# Side-chain preferences at a nanobody interface with a DUF488 protein

The target is a DUF488 domain-containing protein, and the sequence considered here may represent one domain of it: MDIRLKRAYDHAARSDGPRILVDRIWPRGVAKEDADIAHWLKGLAPSSELRKWFGHDPDRWPGFRDRYFKELKSDGAAEDLDLFRQILKEHKRVTLVFAAKDTDHNNAVALRDFALSDQL

The site combines helical surface with neighbouring loops, and places acidic and polar side chains beside hydrophobic ones. The binder is a nanobody (VHH) with the starting sequence: QLQLVESGGGLVQAGGSMRLSCAASGTLSLYAVGWHRQAPGKQRELVARILVSTTKVDDSVKGRFTISRDNTKNTVYLQMNSLKVEDTAVYYCAATVYVSGGPPPLIDYWGQGTQVTVSS

The two are predicted to dock like this:
């Protein structure tokens, strides 16, 4: 399974496969017609509380990852996670789309880690 | 346009069983698919819904009705056991594109319905 990551502000490409937005809020300044989002799975976004606690602080990355994985296993994410599994089953490549500036420590990176682990 | 065709309805004695089928003209794998029913003089009500593998069943039929799907046949089933006279209704298959975290989705496609009559 090829799971790619791309910022919402980078150009969409046909080579992205289905583009899956995994943020709770639509990226500011990105027109929907330009974003080419196939699926917006808000239930896979971290909770507002977790996002605010993380604050993009790299020192909090391991704690963010652990708490986010717990949120993905909760009832609140169950339907979106089921749909995510089905999308991955039907496509060779997908691209997770995210707005964060830090490309190494964000929810899309953590979601890809979760999806490639035995926990999906 | 997706076409939905229900089958399997008919007359059955109270306490009996019946299985309804909803055959689709295309893939249902990423749709939320539900069974609704409408008794004479009553509003159409959701009875059961399936999204991927996650099911929800109305409390009035819980333990008696089971929804399932066979994606290789583009078909969704409603198994109805321990039928009661009050289950008498026209049963409709419905499909909609799932939208995470938004208002309740409008139904995109309806079948024509199949009559279920439960006699005492």
């Amino acid at each position: 399974m090829d799971i790619r990551l791309k910022r919402a502000y980078d150009h969409a490409a046909r080579s992205d496969g289905p583009r899956i937005l995994v943020d709770r809020i639509w990226p500011r300044g990105v027109a929907k017609e330009d974003a080419d989002i196939a699926h917006w799975l808000k239930g896979l976004a971290p909770s507002s509380e977790l996002r605010k606690w993380f604050g993009h602080d790299p020192d909090r990355w391991p704690g963010f990852r652990d708490r986010y994985f717990k949120e993905l296993k909760s009832d609140g994410a169950a339907e979106d996670l089921d749909l995510f599994r089905q999308i991955l089953k039907e496509h060779k490549r997908v691209t997770l789309v995210f707005a964060a500036k830090d490309t190494d420590h964000n929810n899309a990176v953590a979601l890809r880690d979760f999806a490639l682990s035995d926990q999906l | 346009q997706l076409q939905l065709v229900e089958s399997g309805g008919g007359l059955v004695q109270a306490g009996g069983s019946m299985r309804l089928s909803c055959a689709a003209s295309g893939t249902l794998s990423l749709y939320a698919v539900g069974w609704h029913r409408q008794a004479p003089g009553k509003q159409r009500e959701l009875v059961a819904r399936i999204l991927v593998s996650t099911t929800k069943v109305d409390d009035s039929v819980k333990g008696r009705f089971t929804i399932s799907r066979d994606n290789t046949k583009n078909t969704v089933y409603l198994q109805m056991n321990s039928l009661k006279v009050e289950d008498t209704a026209v049963y409709y298959c419905a499909a909609t594109v799932y939208v995470s975290g938004g208002p309740p989705p409008l139904i995109d496609y309806w079948g024509q319905g199949t009559q279920v009559t439960v006699s005492s």

Residues are numbered sequentially along each chain, not by an antibody scheme. However plausible, the structures and binding effects described here are computed predictions, not measurements. Each design is compared with its parent sequence, the best design up to that point.

## CDR2 and CDR3 around the acidic residues

The first design, T54S, alters a CDR2 threonine that only grazes the target's E79 and D82. The predicted interaction loses strength against the parent sequence. No reliable pose emerges for the variant. Serine keeps the hydroxyl but lacks the methyl group, which may help to shape the loop.

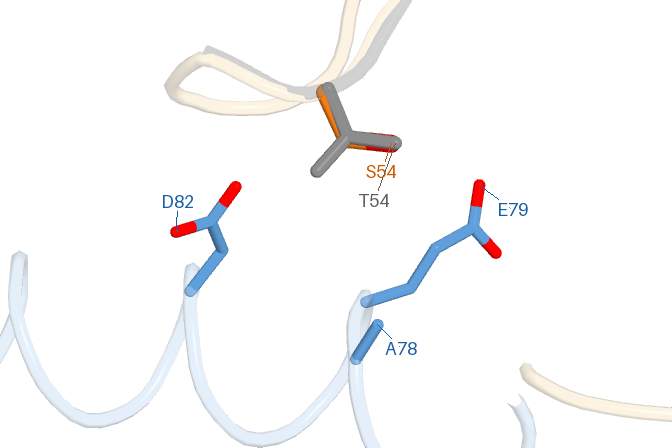
T54S laid onto the parent's pose near target A78, E79 and D82, with the old side chain gray, the new one orange and target residues blue. Each close-up shows one of several predicted models, with close polar atoms joined by dashes; only those that persist from model to model count as bonds in the text.

V57Y places an aromatic ring at a CDR2 position that has no lasting contact with the target. Relative to the parent sequence, it seems to leave modelled complex formation about the same. The variant's pose is uncertain, and valine is retained.

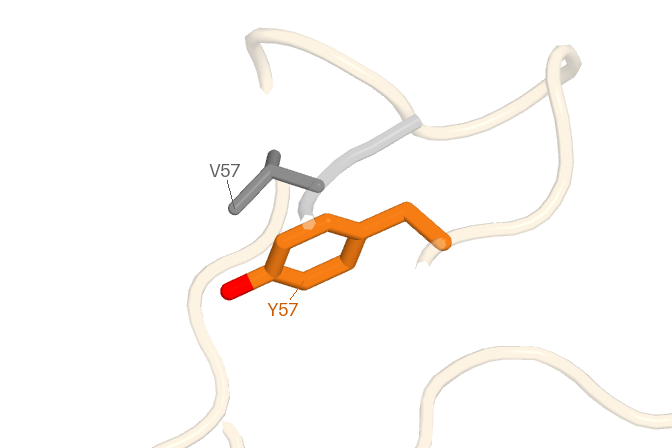
V57Y, with no target residue close enough to be drawn.

In CDR3, S100W replaces a serine that hydrogen-bonds to target D80 and to the backbone of target G43. We would expect this variant to bind more weakly than the parent sequence. Its contacts cannot be assigned, but tryptophan probably cannot reproduce the bonds that a small hydroxyl makes so near the target's backbone.

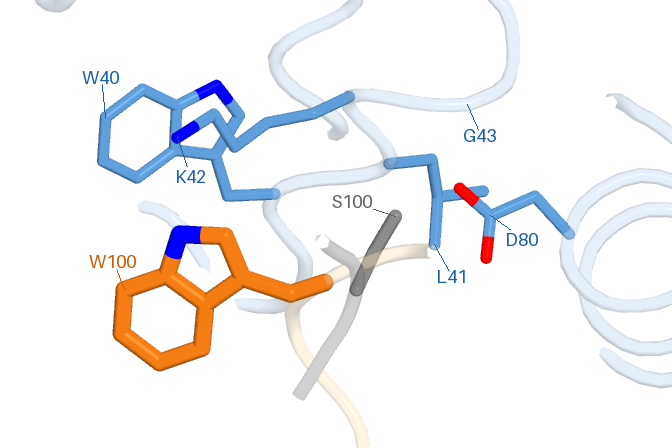
S100W beside target W40, L41, K42, G43 and D80.

L51T shortens a CDR2 leucine that rests against target E79. Compared with the parent sequence, the computed outcome is negative for binding. No dependable structure results, though the smaller, more polar threonine presumably covers less of the glutamate's aliphatic stem.

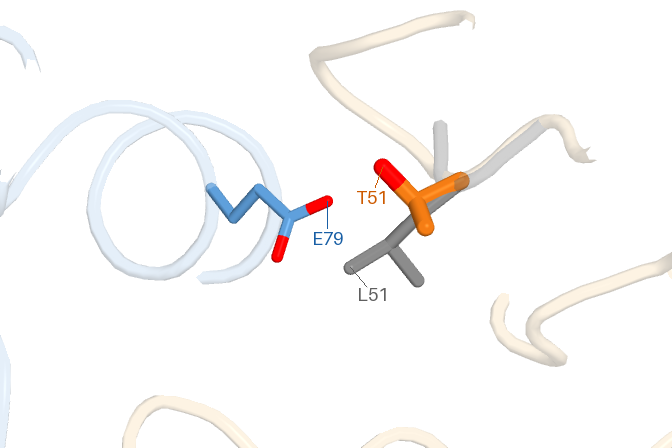
L51T laid onto the parent's pose beside target E79.

T54V returns to the threonine at the fringe of target E79 and D82, exchanging its hydroxyl for a methyl group. The mutation weakens predicted affinity and leaves the pose unresolved. Taken with T54S, this suggests that neither the hydroxyl nor the branched shape alone can stand in for threonine.

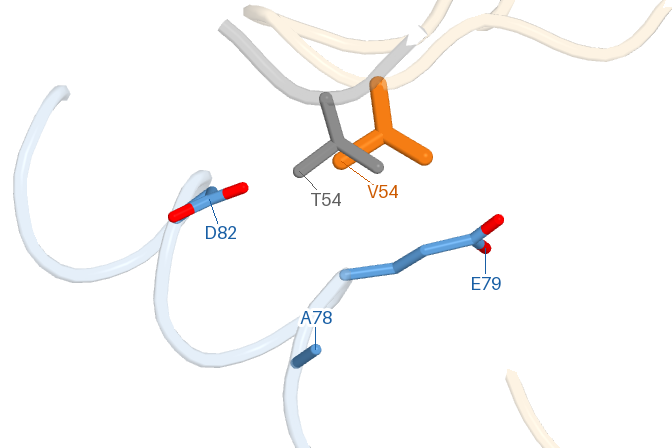
T54V near target A78, E79 and D82.

T96N changes a CDR3 residue that makes no steady contact with the target. The modelled interaction gains strength over the parent sequence, and the mutation is carried forward. N96 makes no steady contact either, but binder Y98 now packs against target D80. The effect may therefore be indirect, arising from the conformation of CDR3.

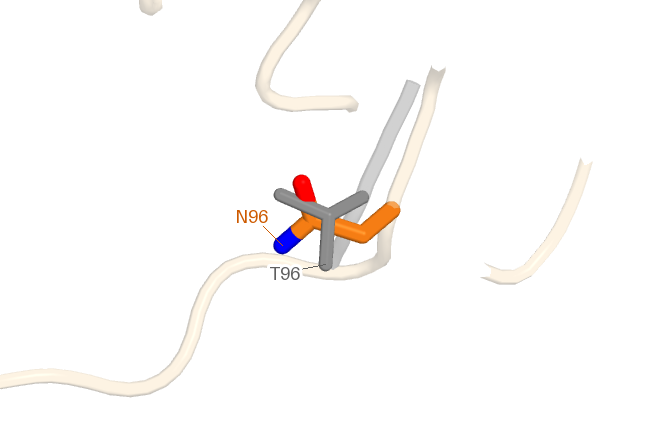
T96N, with no target residue near enough to show.

## The surface around target L83 and its polar rim

S29N/R49F/Y98R alters all three CDRs. In the parent, binder S29 touches target Q86 and hydrogen-bonds to E90, while binder R49 forms a salt bridge with target E79. Binder Y98 lies against target E79, D80 and L83 and hydrogen-bonds to D80. The combination is predicted to strongly disfavor complex formation, and it yields no trustworthy pose. Phenylalanine cannot keep the salt bridge, but the loss cannot be assigned to any one mutation.

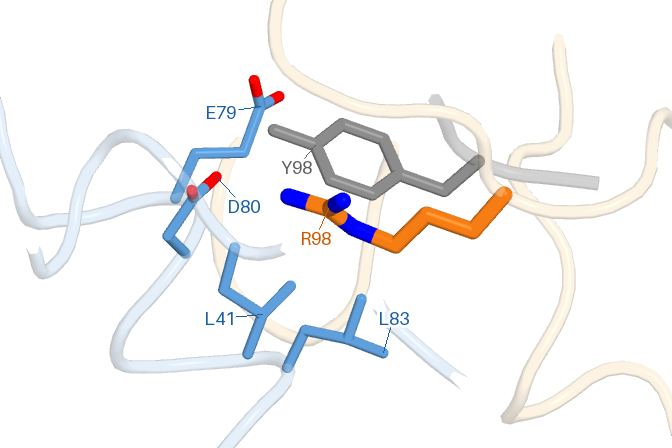
Y98R from the triple mutant, laid onto the parent's pose near target L41, E79, D80 and L83.

V52D introduces a charge at a CDR2 valine nestled against target D82, L83 and Q86. We would expect binding to be far weaker than that of the parent sequence. Although the variant cannot be placed reliably, a carboxylate here would probably lose hydrophobic contact with target L83 and be repelled by D82.

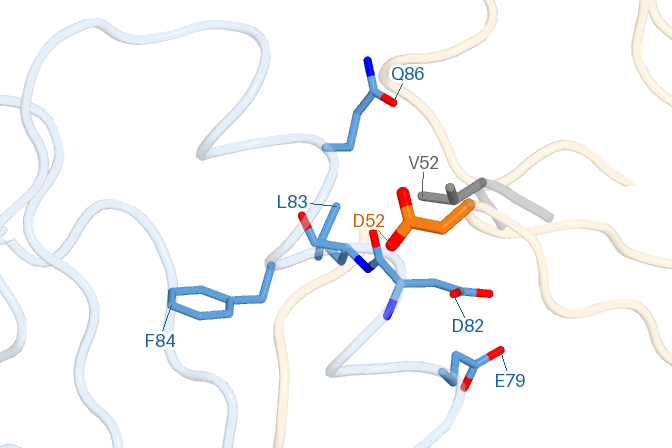
V52D laid onto the parent's pose among target E79, D82, L83, F84 and Q86.

V57Y is next made in the T96N background, where the valine still lacks a stable target contact. The computed outcome is essentially flat for binding. Tyrosine also finds no steady partner, which is consistent with a position outside the interface, and the parent sequence is kept.

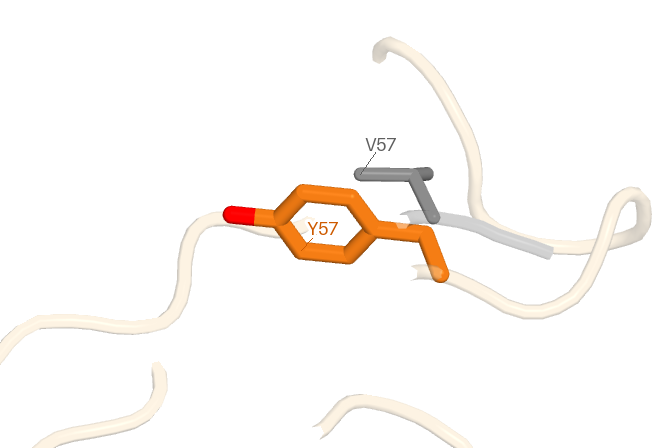
V57Y in the T96N background, with no target residue within drawing range.

L30W/T54R/S100Y enlarges three contact residues. Binder L30 packs against target L83, Q86 and E90. Binder T54 now leans on target E79 and hydrogen-bonds to D82 through both backbone and side chain. Binder S100 touches target L41 and bonds to D80 and the K42 backbone. Together the mutations sharply weaken predicted affinity, and no clear pose is obtained. Crowding is a plausible cause and would agree with S100W, although the three effects are not separated.

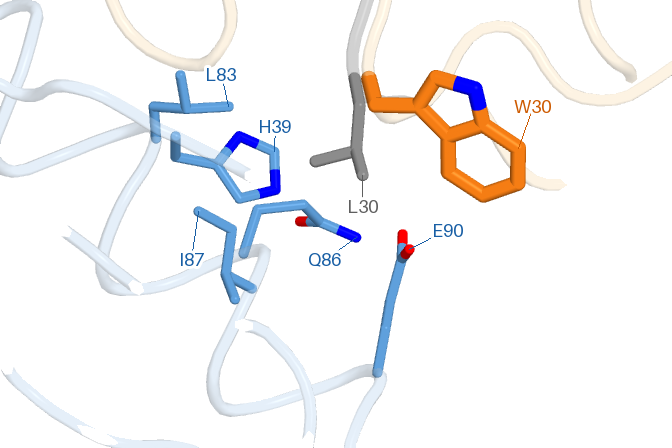
L30W from the triple mutant, laid onto the parent's pose near target H39, L83, Q86, I87 and E90.

V52F keeps the side chain facing target D82, L83 and Q86 hydrophobic but makes it larger. The modelled interaction loses much of its strength against the parent sequence, with no well-defined complex. Since both aspartate and phenylalanine fare badly, the position appears to need a residue that is both nonpolar and compact.

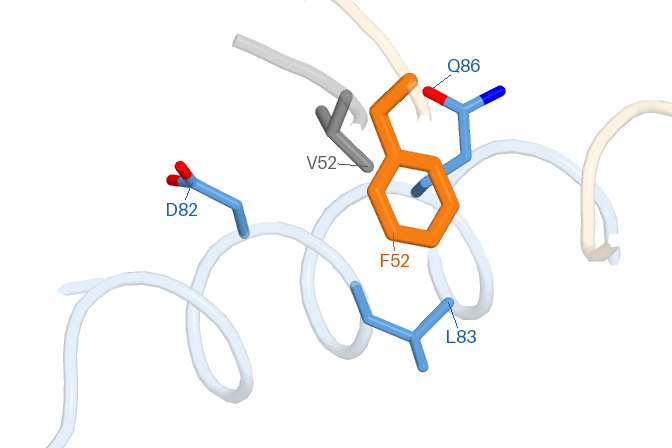
V52F against target D82, L83 and Q86.

L30H puts an imidazole in place of the CDR1 leucine that contacts target L83, Q86 and E90. Relative to the parent sequence, it seems to disfavor complex formation greatly in the prediction. The new contacts are unknown, but a flat, polar ring is probably a poor substitute for leucine against target L83.

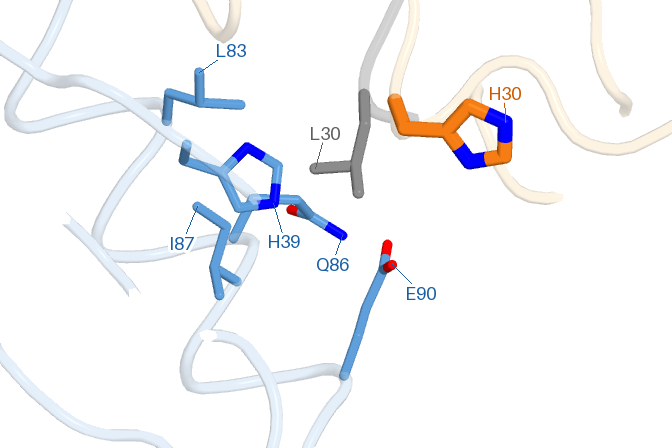
L30H laid onto the parent's pose beside target H39, L83, Q86, I87 and E90.

## CDR2 opposite target E79 and D82

T54H introduces the same ring at the threonine that touches target E79 and bonds to D82. We would expect stronger binding than for the parent sequence, so the mutation joins T96N. H54 packs against target A78, E79 and D82 and keeps a hydrogen bond to D82, while binder S53 loses its own bond to that aspartate. Histidine may succeed where serine and valine do not because it combines hydrogen bonding with broader packing.

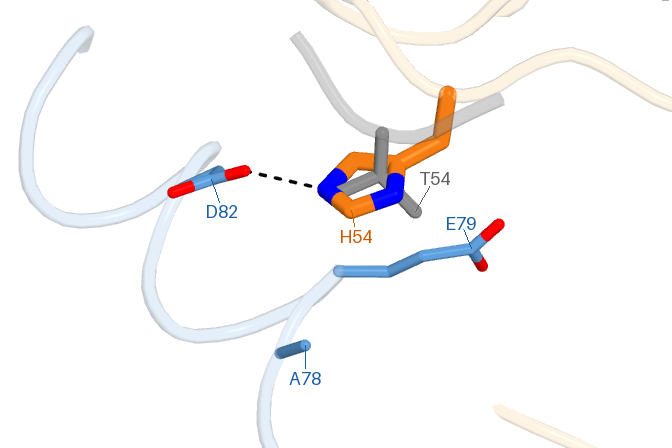
T54H beside target A78, E79 and D82.

V57Y is now added to T54H/T96N, again replacing a valine with no persistent target contact. Computed binding is roughly level with that of the parent sequence, and the mutation is not kept. Y57 still does not engage the target. The bond from binder S53 to target D82 reappears, without evident benefit.

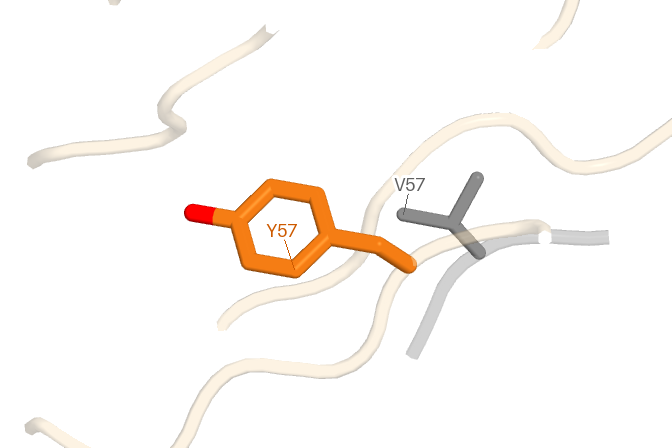
V57Y in the T54H/T96N background, with no target residue close enough to appear.

R49L removes the CDR2 arginine that pairs with target E79, this time as a single mutation. It greatly weakens predicted affinity. No reliable pose is available, but loss of the salt bridge is the likely cause, and it may also have contributed to the result for the design containing R49F.

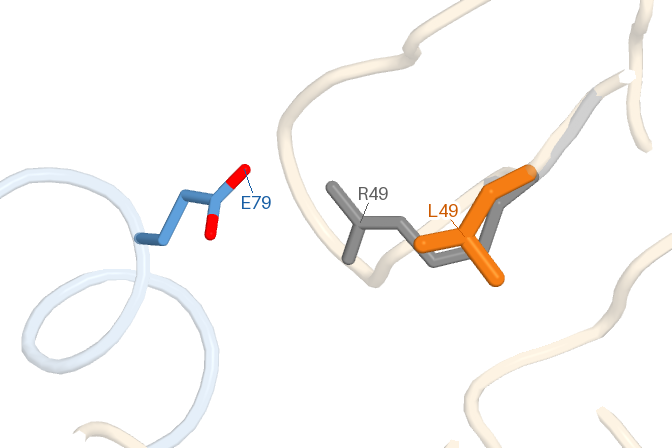
R49L opposite target E79.

## CDR3 and the edge of the site

H54T/P103T/D108S restores threonine in place of the histidine that contacts target A78, E79 and D82, and changes two CDR3 residues with no steady target contacts. The predicted interaction gains considerable strength over the parent sequence, and all three mutations are carried forward.

The pose shifts. Binder T54 now hydrogen-bonds to target Q86, binder T103 brushes target K42, and binder S108 has no stable partner. Binder V52 gains contact with target I87, and the backbone of binder S53 bonds to target Q86. In CDR1, L30 trades target L83 for P18, and S29 loses target Q86 and E90. Removing a proline may let CDR3 rearrange, and removing an aspartate may ease the approach to an acidic site, but no single mutation can be credited.

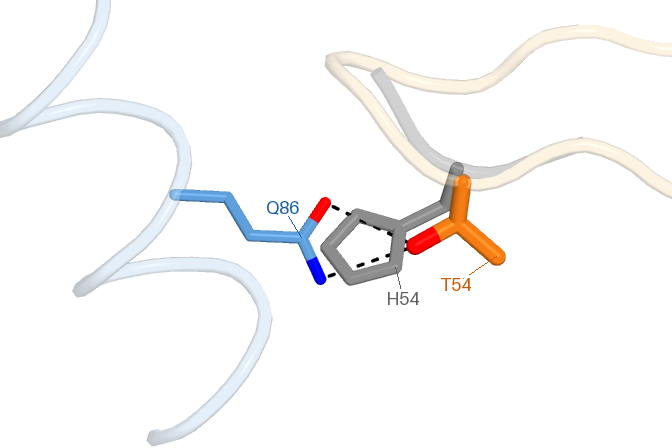
H54T near target Q86, with the old binder laid onto the new pose.

I107K replaces a CDR3 isoleucine that rests against target K32 in this pose. Relative to the parent sequence, it is predicted to strongly favor complex formation, and it is retained. K107 makes no steady target contact, and the pose shifts again. Binder S29 recovers its bond to target E90, and binder L30 leaves target P18 for H39 and L83. Binder V52 loses target I87, and binder S53 loses its backbone bond to target Q86. The lysine's own contacts do not explain the gain. It may discourage the arrangement beside target K32, or complement the acidic site from a distance.

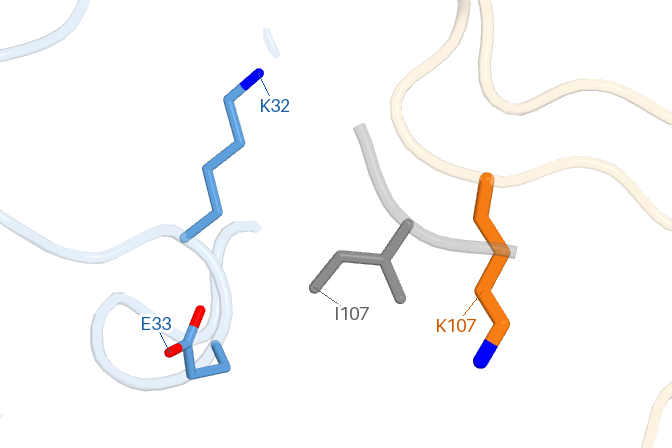
I107K with target K32 and E33.

## The interface as a whole

The best design overall is T96N/P103T/I107K/D108S, which has a confidently modelled interface and is predicted to bind far better than the start. Its sequence is: QLQLVESGGGLVQAGGSMRLSCAASGTLSLYAVGWHRQAPGKQRELVARILVSTTKVDDSVKGRFTISRDNTKNTVYLQMNSLKVEDTAVYYCAANVYVSGGTPPLKSYWGQGTQVTVSS

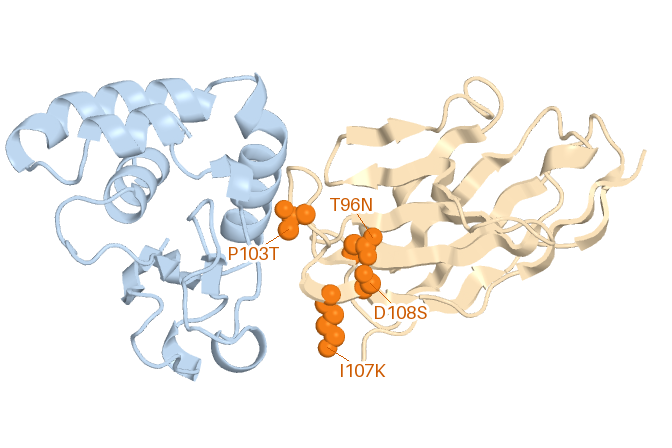
The final complex, with the target pale blue, the binder pale orange and side chains that differ from the start shown as orange spheres.

The predictions favor aliphatic side chains of moderate size around target L83. Binder L30, L51 and V52 all touch it, with L30 also covering target H39, Q86, I87 and E90. Polar contacts surround this core. Binder R49 supplies a positive charge for target E79, to which binder Y98 also hydrogen-bonds. Small hydroxyl side chains serve at binder S29, which bonds to target E90, and binder S100, which bonds to target D80 and the G43 backbone.

CDR3 extends the interface through V99 against target W40 and K42, L106 against target H39 and W40, and T103, which touches target W40 and hydrogen-bonds to K42. The predictions also favor binder N96 and K107, apparently for indirect reasons. Binder position 54 does better with threonine or histidine than with serine or valine, whereas position 57 accepts valine and tyrosine about equally.

The changes they disfavor in the binder are loss of the arginine at 49, an acidic or bulky residue at 52, a polar replacement for leucine at 30 or 51, and a large aromatic side chain at 100.